The target is a lysozyme inhibitor LprI family protein from Verrucomicrobiaceae, and the binder is an antibody Fv made of a VH and a VL domain. Every structure and every ranking here is computed by a model; no assay has measured any of it.

Target sequence: MSIRPLFFSTLLLAGTIAPSSAQTQQEMNAEAVAAFTKADKELNEVYAKVLDVLDDEAKEKLKRSQRAWVLFRDSEADFRADAEARGGSMWPLVHEGIRASLTQERVKALKQYLIEDKEK
Starting design, VH then VL: VH: QVQLQESGPELVKPGASVKISCKASGYIITDYMMSWVKQSNGKSLEWIGIIWAELDYINYNQKFKGKATLTVDQASSTAYMQLNSLTSEDSAVYYCVRYEIIYRVFDYWGQGTTLTVSS VL: DIVLTQSPSSIYASLGERVTLTCKASQDVGIYINWFQQKPGKSPKTLIYRADELADGVPSRFSGGGSGQDYSLTISSLEFEDIGIYYCLQAHIIPFTFGGGTRLEIK

Structure prediction before any mutation:
């Protein structure tokens, strides 16, 4: 069971060609950490750009929101990973996947503040 | 300017308790997490725990559960760490340090509080 | 707990030399390494965060790098004021953990 779980055989999406292959748990965990790290780097880049276009009052509100959001993201990932895989070998993979997904959603949300109002 | 001013040195007997203070200025103390760090023998560093009182969030290093209690008083802009059941192994320099969760950085350190536990 | 192993434990170098310190983590820490300096008799001062970001007010002769489990701090040209102990810290995975330090002295 732990060698190659079938639910992790990924059918990749249109636009990419990825052969189905066996991966170790260590390799899957490393890929998940890399995906989160990439999303987190993009988040910090977008966050900095949004700060640059805000006035001082709005900057302080965004800073507080972002600190609370980062705590939420990591706490939510802890909770959901425990609910699925507490104490199991899959916990790190699930945890990092949730963090990456939530971070990608936050990137999209913050990018809205870099777009001119569509109703103008 | 951000500053963290800790209380002065403490000399206490084994079995006692001590409460170390960390007064924050230059920012709103409840906007950031405050962490505490033990430095033994002038070199060895250990993370004790972290508190964000506005969100009712506290997390301790398991090694220090029951030993340390973290609180924040917003009105005085002061974080506190209480250490219980002191032994000579608790003799160290204790730092408060602000944690910026966005960048995961300890960005401002207090000057340290020297605790000596001696009979 | 994540173990951070710093090397070397001590460096004796001449003014103007390039100095590199290393920090090896027992597992991937996702670039969330801080480096801080503690000068004799002083409190710590953070130099680097997220492996390679320079903290405000830190001279540009300091730089950081690395990823995964392997990180480094470089001083491009050693100055007298750089004497002290340098620590790495992973501030990503609780419990947060510190390296043992590298003592830097000038010949």
């Amino acid at each position: 069971m732990s060698i190659r779980p079938l639910f992790f055989s990924t059918l990749l999406l249109a636009g990419t060609i990825a052969p189905s292959s066996a991966q170790t748990q260590q390799e899957m965990n490393a890929e998940a950490v890399a995906a989160f790290t990439k999303a987190d780097k993009e988040l910090n880049e977008v966050y900095a750009k949004v700060l640059d276009v805000l006035d001082d009052e709005a900057k302080e509100k965004l800073k507080r929101s972002q600190r609370a959001w980062v705590l939420f993201r990591d706490s939510e990932a802890d909770f959901r990973a425990d609910a699925e895989a507490r104490g199991g070998s899959m916990w790190p993979l699930v945890h990092e996947g949730i963090r990456a997904s939530l971070t990608q959603e936050r990137v999209k949300a913050l990018k809205q503040y870099l777009i001119e109002d569509k109703e103008k | 300017q951000v500053q963290l001013q800790e209380s002065g040195p403490e000399l206490v007997k084994p079995g006692a308790s001590v409460k170390i203070s960390c007064k924050a200025s230059g920012y709103i103390i409840t906007d950031y997490m405050m962490s505490w760090v033990k430095q033994s023998n002038g070199k060895s560093l250990e993370w004790i725990g972290i508190i964000w009182a506005e969100l009712d969030y506290i997390n301790y290093n398991q090694k220090f559960k029951g030993k340390a209690t973290l609180t924040v008083d917003q009105a005085s802009s002061t974080a506190y760490m209480q250490l219980n059941s002191l032994t000579s192994e608790d003799s160290a320099v204790y730092y408060c340090v602000r944690y910026e969760i966005i960048y995961r950085v300890f960005d401002y350190w207090g000057q340290g509080t020297t605790l000596t536990v001696s009979s | 707990d994540i173990v951070l192993t710093q090397s070397p434990s001590s460096i004796y170098a001449s003014l103007g030399e390039r100095v590199t310190l290393t920090c090896k983590a027992s597992q991937d820490v996702g670039i969330y390494i801080n480096w801080f300096q503690q000068k004799p008799g002083k409190s710590p001062k953070t130099l680097i965060y997220r492996a390679d970001e320079l903290a405000d007010g830190v001279p540009s002769r300091f730089s950081g790098g690395g990823s995964g489990q392997d990180y480094s701090l470089t001083i491009s040209s050693l100055e007298f004021e750089d004497i002290g102990i340098y620590y790495c810290l992973q501030a990503h995975i609780i419990p947060f953990t510190f390296g043992g330090g590298t003592r830097l002295e000038i010949k």

Residues are numbered sequentially along each chain. The parent sequence, meaning the best design so far, begins as this starting design. It sits on a helical surface of the target. VH covers the stretch around target Arg64, Arg67, Ala68 and Leu71: Asp31 and Glu100 form salt bridges with Arg64 and Arg67 respectively, while Tyr32, Met33, Trp52, Tyr57 and Ile101 pack nearby. Ile102 reaches target Tyr47, and Arg104 pairs with target Asp40 but lies close to target Arg73 and Arg99. VL covers the neighboring patch, with Asp28 on target Val33, Ile31 on Thr37, Tyr32 on Phe36 and Asp40, Arg50 on Asn44 and His92 on Arg99.

Trial 1: Answer with up, down or flat: how does combining VH Tyr103→Met with VL Gly30→Tyr, Tyr32→Arg and Arg50→Tyr affect predicted binding? In the parent sequence, VH Tyr103 and VL Arg50 both pack on target Asn44. VL Gly30 lies lightly against target Val33 and Thr37, and VL Tyr32 packs on Phe36 and hydrogen-bonds to Asp40.

Result: Down, by a large predicted margin. None of the four new side chains can be placed reliably, so the contacts don't show which mutation does the damage. The parent sequence is unchanged.

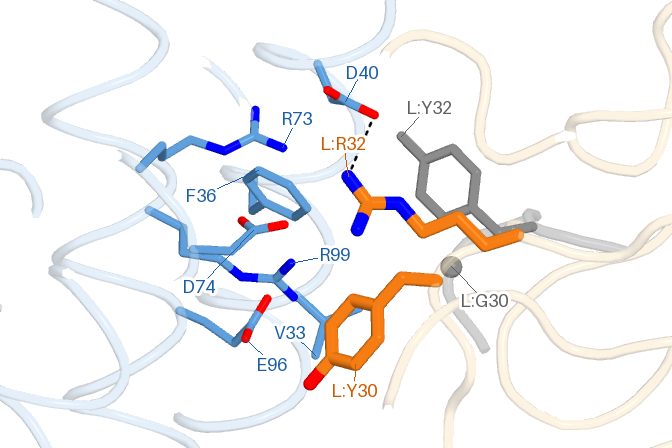
VL Tyr32→Arg and Gly30→Tyr near target Val33, Phe36, Asp40, Arg73, Asp74, Glu96 and Arg99, with the old side chains gray, the new ones orange and the target's residues blue. In every panel, a dashed line is a polar contact in that particular model; the description keeps to bonds found in a majority of the models.

Trial 2: Relative to the parent sequence, is the variant with VH Asp31→Tyr and Arg104→Gln plus VL Asp28→Asn and His92→Thr a tighter or a looser predicted binder? VH Asp31 holds target Arg64 by a salt bridge, and its backbone hydrogen-bonds to Arg67. VH Arg104 pairs with Asp40 beside two target arginines, VL Asp28 packs on Val33, and VL His92 hydrogen-bonds to Arg99.

Result: Neither; predicted affinity is about the same. VH Tyr31 hydrogen-bonds to target Arg64 and keeps the backbone bond to Arg67. VH Gln104 and VL Asn28 make only light contact, and VL Thr92 makes none that lasts. Losing the Arg104 salt bridge may be offset by removing its positive charge from beside Arg73 and Arg99. The parent sequence stays.

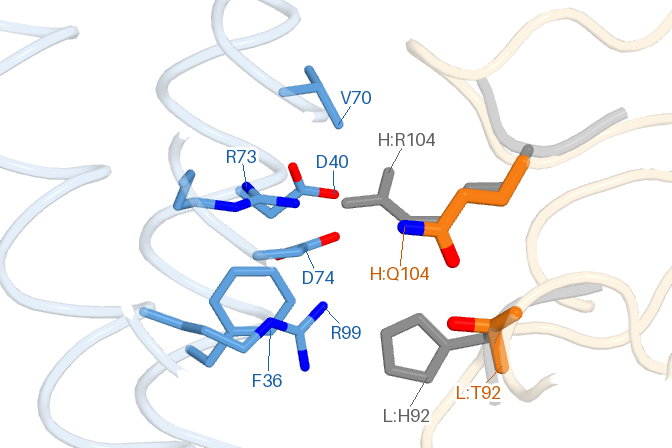
VH Arg104→Gln and VL His92→Thr near target Phe36, Asp40, Val70, Arg73, Asp74 and Arg99.

Trial 3: Does the variant with VH Tyr57→Phe and Arg104→Tyr retain, exceed or fall short of the parent's predicted binding? VH Tyr57 packs on target Leu71. VH Arg104 has its salt bridge to Asp40 and its two like-charged neighbors, Arg73 and Arg99.

Result: It exceeds it, by a plain margin in the prediction. VH Tyr104 packs on target Val70 and hydrogen-bonds to Arg73, Asp74 and Arg99, while Phe57 touches Leu71 only lightly. A likely reason is that a neutral, polar aromatic replaces repulsion with hydrogen bonds, though the two mutations aren't separated. Both carry forward into the new parent sequence.

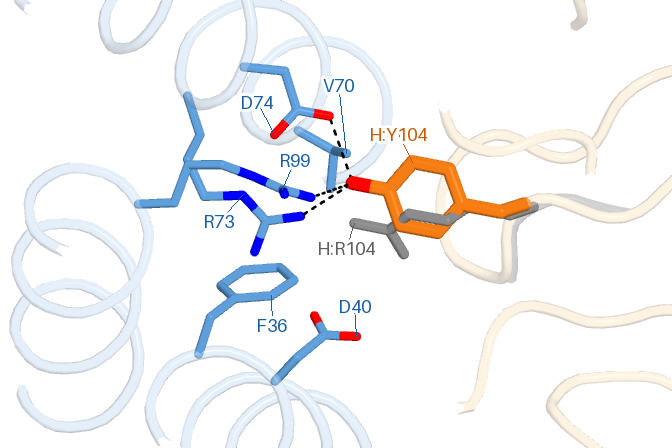
VH Arg104→Tyr near target Phe36, Asp40, Val70, Arg73, Asp74 and Arg99.

Trial 4: What's the predicted effect of VH Leu55→Ile with VL Gly30→Asn? VH Leu55 makes light contact with target Leu71, and VL Gly30 does the same with Val33 and Thr37.

Result: Neutral. VL Asn30 now packs on target Phe36 and hydrogen-bonds to Thr37, while VH Ile55 touches Leu71 as lightly as before. Elsewhere, VH Tyr103 loses its packing on Asn44 and VH Tyr104 its hydrogen bond to Arg99, so gains and losses may cancel. Neither mutation is kept.

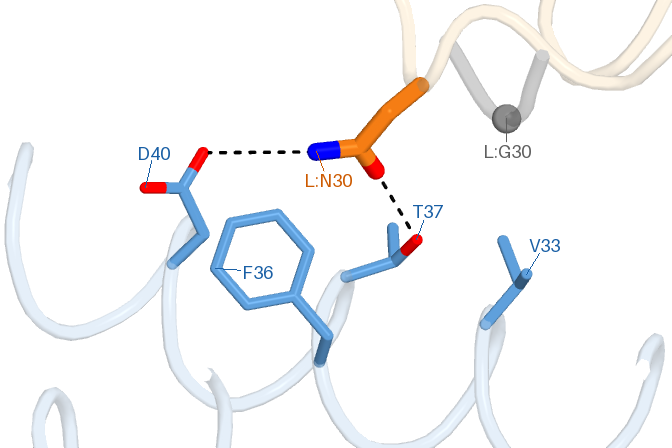
VL Gly30→Asn near target Val33, Phe36, Thr37 and Asp40.

Trial 5: Might the variant with VH Phe57→Tyr and Tyr103→His plus VL Asp28→Tyr and Arg50→Lys be expected to bind the target more poorly? VH Phe57 lies lightly on target Leu71, VH Tyr103 packs on Asn44, VL Asp28 packs on Val33, and VL Arg50 grazes Asn44.

Result: Yes, poorer binding is expected. VH Tyr57 does pack on target Leu71, and VL Tyr28 reaches both Ala30 and Val33. But VH His103 only grazes Asn44, as does VL Lys50, and VH Glu100 loses its salt bridge with Arg67. That lost charge pair may outweigh the added packing. The parent sequence stays.

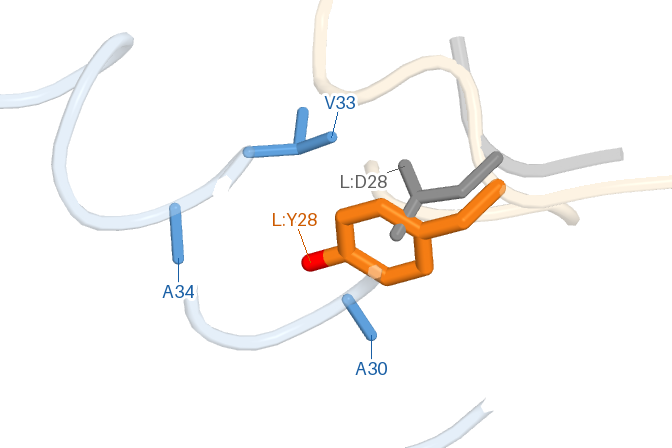
VL Asp28→Tyr near target Ala30, Val33 and Ala34.

Trial 6: Up, down or flat: how does VH Tyr104→Ile with VL Gly30→Asn affect predicted binding? VH Tyr104 packs on target Val70 and hydrogen-bonds to Arg73, Asp74 and Arg99; VL Gly30 makes only light contact.

Result: Down, and the predicted drop is large. VH Ile104 has no steady contact with the target. VL Asn30 packs on Phe36 and hydrogen-bonds to Glu96, while VL Tyr32 trades its bond to Asp40 for one to Arg99. Isoleucine's side chain cannot hydrogen-bond, which probably matters here, since Gly30→Asn was neutral in its earlier pairing. Neither mutation is kept.

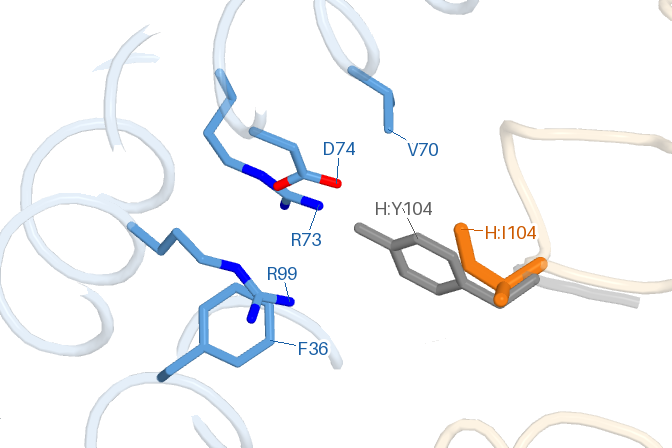
VH Tyr104→Ile near target Phe36, Val70, Arg73, Asp74 and Arg99.

Trial 7: Is the variant with VH Asp31→Val plus VL Tyr32→Asn, Arg50→Asn and His92→Glu a tighter or a looser predicted binder than the parent sequence? VH Asp31 packs on target Arg64 but sits near the like-charged Glu60. VL Tyr32 packs on Phe36 and bonds to Asp40, Arg50 grazes Asn44, and His92 hydrogen-bonds to Arg99.

Result: Looser, by a large predicted margin. VL Glu92 gains a salt bridge with target Arg99, and VH Val31 still packs on Arg64. VL Asn50 still only grazes Asn44, and VL Asn32 makes no steady contact. Losing the aromatic ring at VL 32 is a plausible cause, but four mutations share the result. The parent sequence stays.

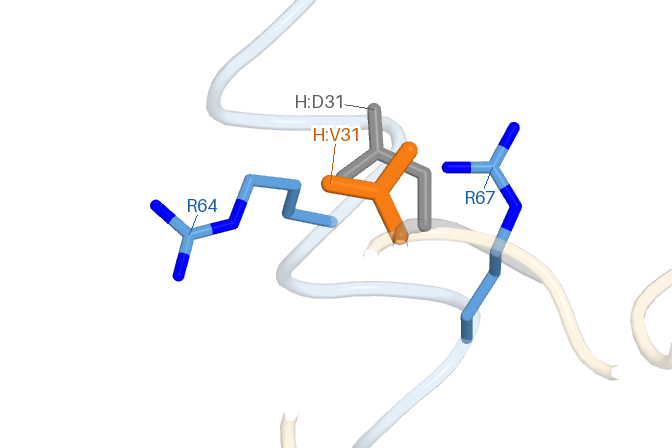
VH Asp31→Val near target Arg64 and Arg67.

Trial 8: Does the variant with VH Tyr32→Leu and Trp52→Tyr retain, exceed or fall short of the parent's predicted binding? VH Tyr32 packs on target Arg67 and hydrogen-bonds to it; VH Trp52 packs on Arg67, Ala68 and Leu71.

Result: It exceeds it, plainly, in the prediction. VH Leu32 keeps the packing on target Arg67 without the hydrogen bond, and VH Tyr52 packs on Leu71 alone. VH Leu55 now packs on Ala68, and VL His92 on Arg99. The smaller ring at VH 52 may let neighbors settle closer. Both mutations carry forward.

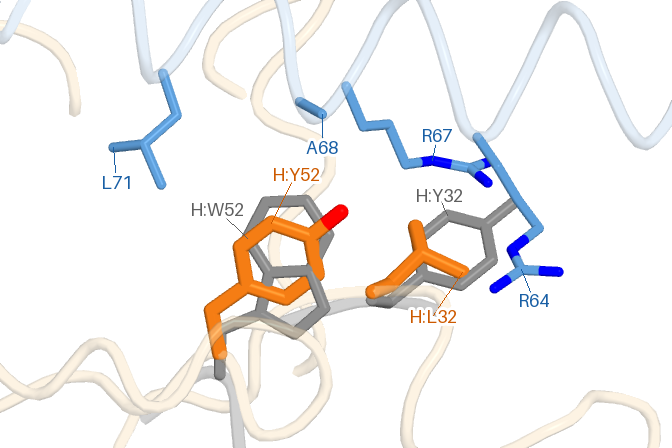
VH Trp52→Tyr and Tyr32→Leu near target Arg64, Arg67, Ala68 and Leu71.

Trial 9: What's the predicted effect of VH Asp31→Glu and Leu32→Tyr with VL Ile94→Leu and Phe96→Leu? VH Asp31 has a salt bridge with target Arg64 and lies near Glu60, and VH Leu32 packs on Arg67. The two VL residues have no steady contact with the target.

Result: Positive, by a plain margin. VH Glu31 forms salt bridges with both target Arg64 and Arg67, though still near Glu60, and VH Tyr32 packs on and hydrogen-bonds to Arg67. VH Tyr52 also gains a hydrogen bond to the backbone of Ala68. The longer acid probably reaches both arginines more easily; the VL leucines touch nothing steadily, so their share is unknown. All four mutations carry forward.

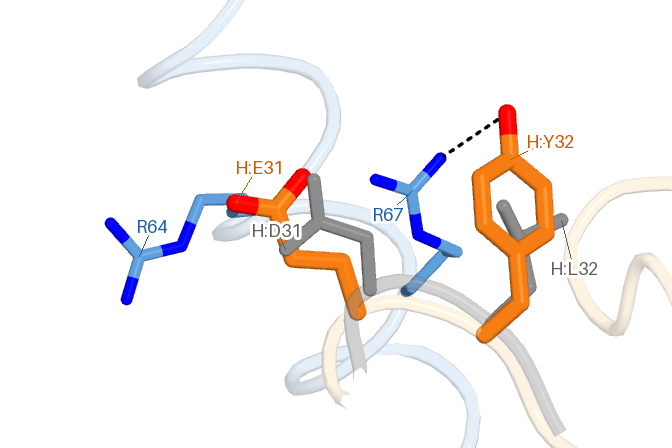
VH Asp31→Glu and Leu32→Tyr near target Arg64 and Arg67.

Trial 10: Might VL Gly30→Pro with Arg50→Tyr be expected to weaken binding? Both parent residues make light contact, Gly30 with target Val33 and Thr37, Arg50 with Asn44.

Result: Yes, the variant is predicted to bind more poorly. VL Tyr50 gains a hydrogen bond to target Asp40 and packs on Lys41, while Pro30 only grazes Val33 and Arg99. Meanwhile VH Tyr52 loses its bond to the Ala68 backbone, VH Tyr104 its bond to Arg99, and VL Asp28 its packing on Val33. These losses may outweigh the new contacts. The parent sequence stays.

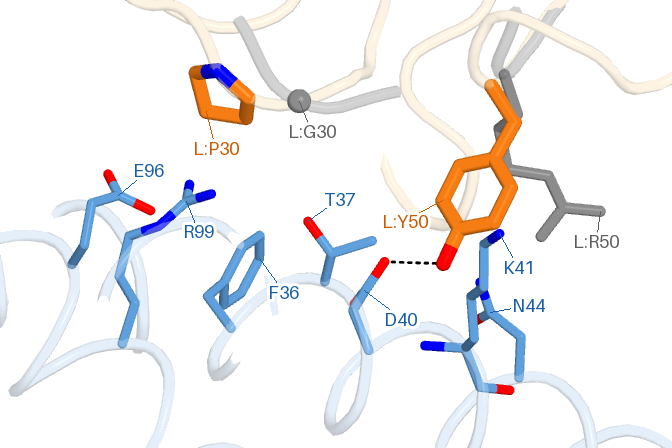
VL Arg50→Tyr and Gly30→Pro near target Phe36, Thr37, Asp40, Lys41, Asn44, Glu96 and Arg99.

Trial 11: Up, down or flat: what does VH Met33→Trp with Tyr104→Arg do to predicted binding? VH Met33 packs on target Leu71, and VH Tyr104 hydrogen-bonds to Arg73, Asp74 and Arg99.

Result: Down, by a large predicted margin. Neither new side chain can be placed reliably. Arginine at VH 104 would return positive charge to an arginine-rich spot, a likely problem, but the bulky tryptophan may contribute too. Neither mutation is kept.

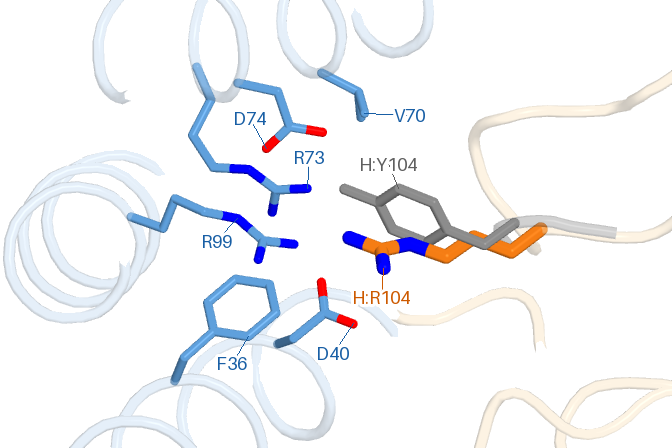
VH Tyr104→Arg near target Phe36, Asp40, Val70, Arg73, Asp74 and Arg99.

Trial 12: Is the variant with VH Ile102→Pro and VL Ile31→Val a tighter or a looser predicted binder than the parent sequence? VH Ile102 packs on target Tyr47, Gln66 and Arg67; VL Ile31 packs on Thr37 and Lys41.

Result: Looser, and by a lot, in the prediction. VH Pro102 packs on target Gln66, Arg67 and Val70 and gains a backbone hydrogen bond to Asn44, but loses Tyr47. VL Val31 keeps only Thr37. VH Glu100 loses its salt bridge with Arg67, which may explain much of the drop. The parent sequence stays.

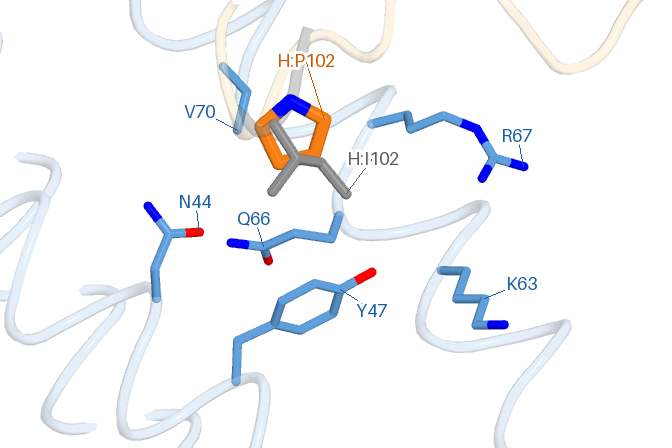
VH Ile102→Pro near target Asn44, Tyr47, Lys63, Gln66, Arg67 and Val70.

Trial 13: Does a variant with four VH mutations, Tyr32→Trp, Glu54→Asn, Ile101→Leu and Tyr103→Trp, retain, exceed or fall short of the parent's predicted binding? Tyr32 packs on and hydrogen-bonds to target Arg67, and Glu54 has a salt bridge with Arg64. Ile101 packs on Arg67, Val70 and Leu71, and Tyr103 on Asn44.

Result: It falls far short in the prediction. VH Trp32 packs on target Arg67 without the hydrogen bond, Asn54 only grazes Arg64, Leu101 no longer packs on Arg67, and Trp103 still packs on Asn44. Neutral asparagine cannot form Glu54's salt bridge, a likely part of the loss, but the four effects can't be separated. None is kept.

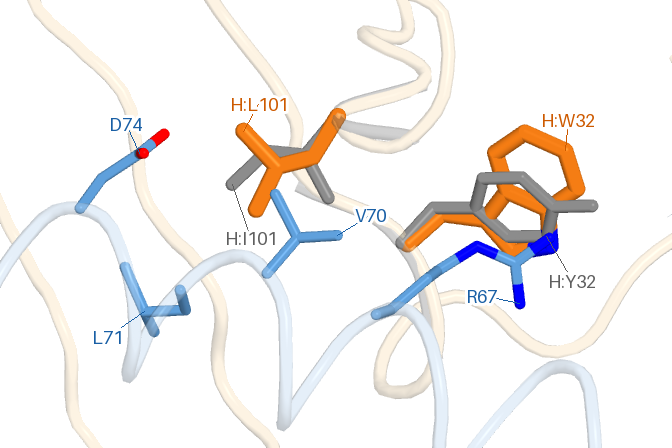
VH Ile101→Leu and Tyr32→Trp near target Arg67, Val70, Leu71 and Asp74.

Trial 14: What's the predicted effect of VH Tyr52→Trp with VL Leu96→Phe? VH Tyr52 packs on target Arg67 and Leu71 and hydrogen-bonds to the backbone of Ala68; VL Leu96 has no steady contact.

Result: Negative, strongly so. VH Trp52 still packs on target Arg67 and Leu71 but loses the hydrogen bond to Ala68, and VL Phe96 touches nothing steadily. Tryptophan's greater bulk and the lost bond may both count, though the VL change can't be excluded. The parent sequence stays.

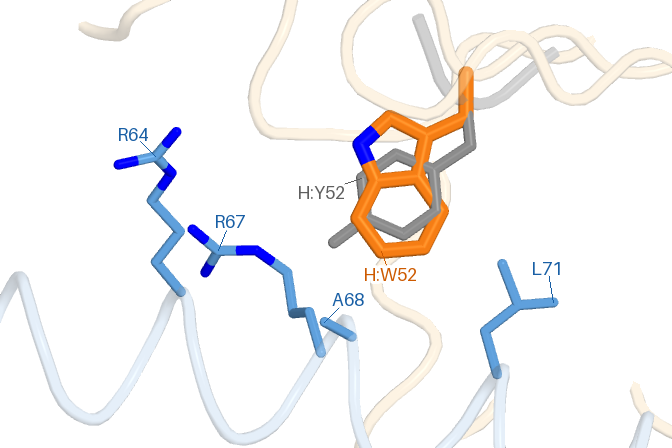
VH Tyr52→Trp near target Arg64, Arg67, Ala68 and Leu71.

The overall best is therefore the design from trial 9, predicted to bind far better than the start. It differs by VH Asp31→Glu, Trp52→Tyr, Tyr57→Phe and Arg104→Tyr, and by VL Ile94→Leu and Phe96→Leu.

Final design, VH then VL: VH: QVQLQESGPELVKPGASVKISCKASGYIITEYMMSWVKQSNGKSLEWIGIIYAELDFINYNQKFKGKATLTVDQASSTAYMQLNSLTSEDSAVYYCVRYEIIYYVFDYWGQGTTLTVSS VL: DIVLTQSPSSIYASLGERVTLTCKASQDVGIYINWFQQKPGKSPKTLIYRADELADGVPSRFSGGGSGQDYSLTISSLEFEDIGIYYCLQAHILPLTFGGGTRLEIK

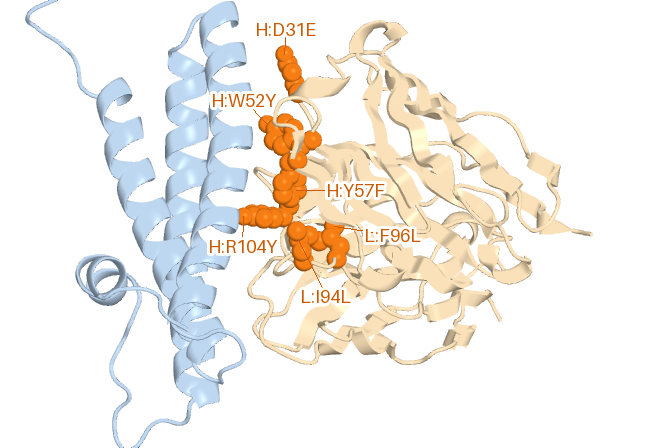
The whole final complex, with the target pale blue, the binder pale orange and the side chains that differ from the start shown as orange spheres.

What does this target want from a binder? The predictions favor acids facing its arginines: VH Glu31, Glu54 and Glu100 all pair with target Arg64 or Arg67. They favor tyrosine at VH 104, where glutamine is flat in its mix and isoleucine and arginine both appear in much weaker variants. At VH 52, tyrosine looks preferable to tryptophan in both directions tried, always alongside another mutation. Greasy side chains suit the ground near target Val70 and Leu71, with VH Met33, Ile101 and Phe57 in place, and VH Ile102 beside Tyr47. On VL, Tyr32 on target Phe36 and Asp40 looks worth keeping, since both replacements sit in much weaker variants. VL Gly30 and VH Tyr103 have no replacement that helps. What to avoid, on these predictions, is positive charge near target Arg73 and Arg99, and changes that disturb the VH acids. Most mutations were tried in company, so these are leanings, not rules.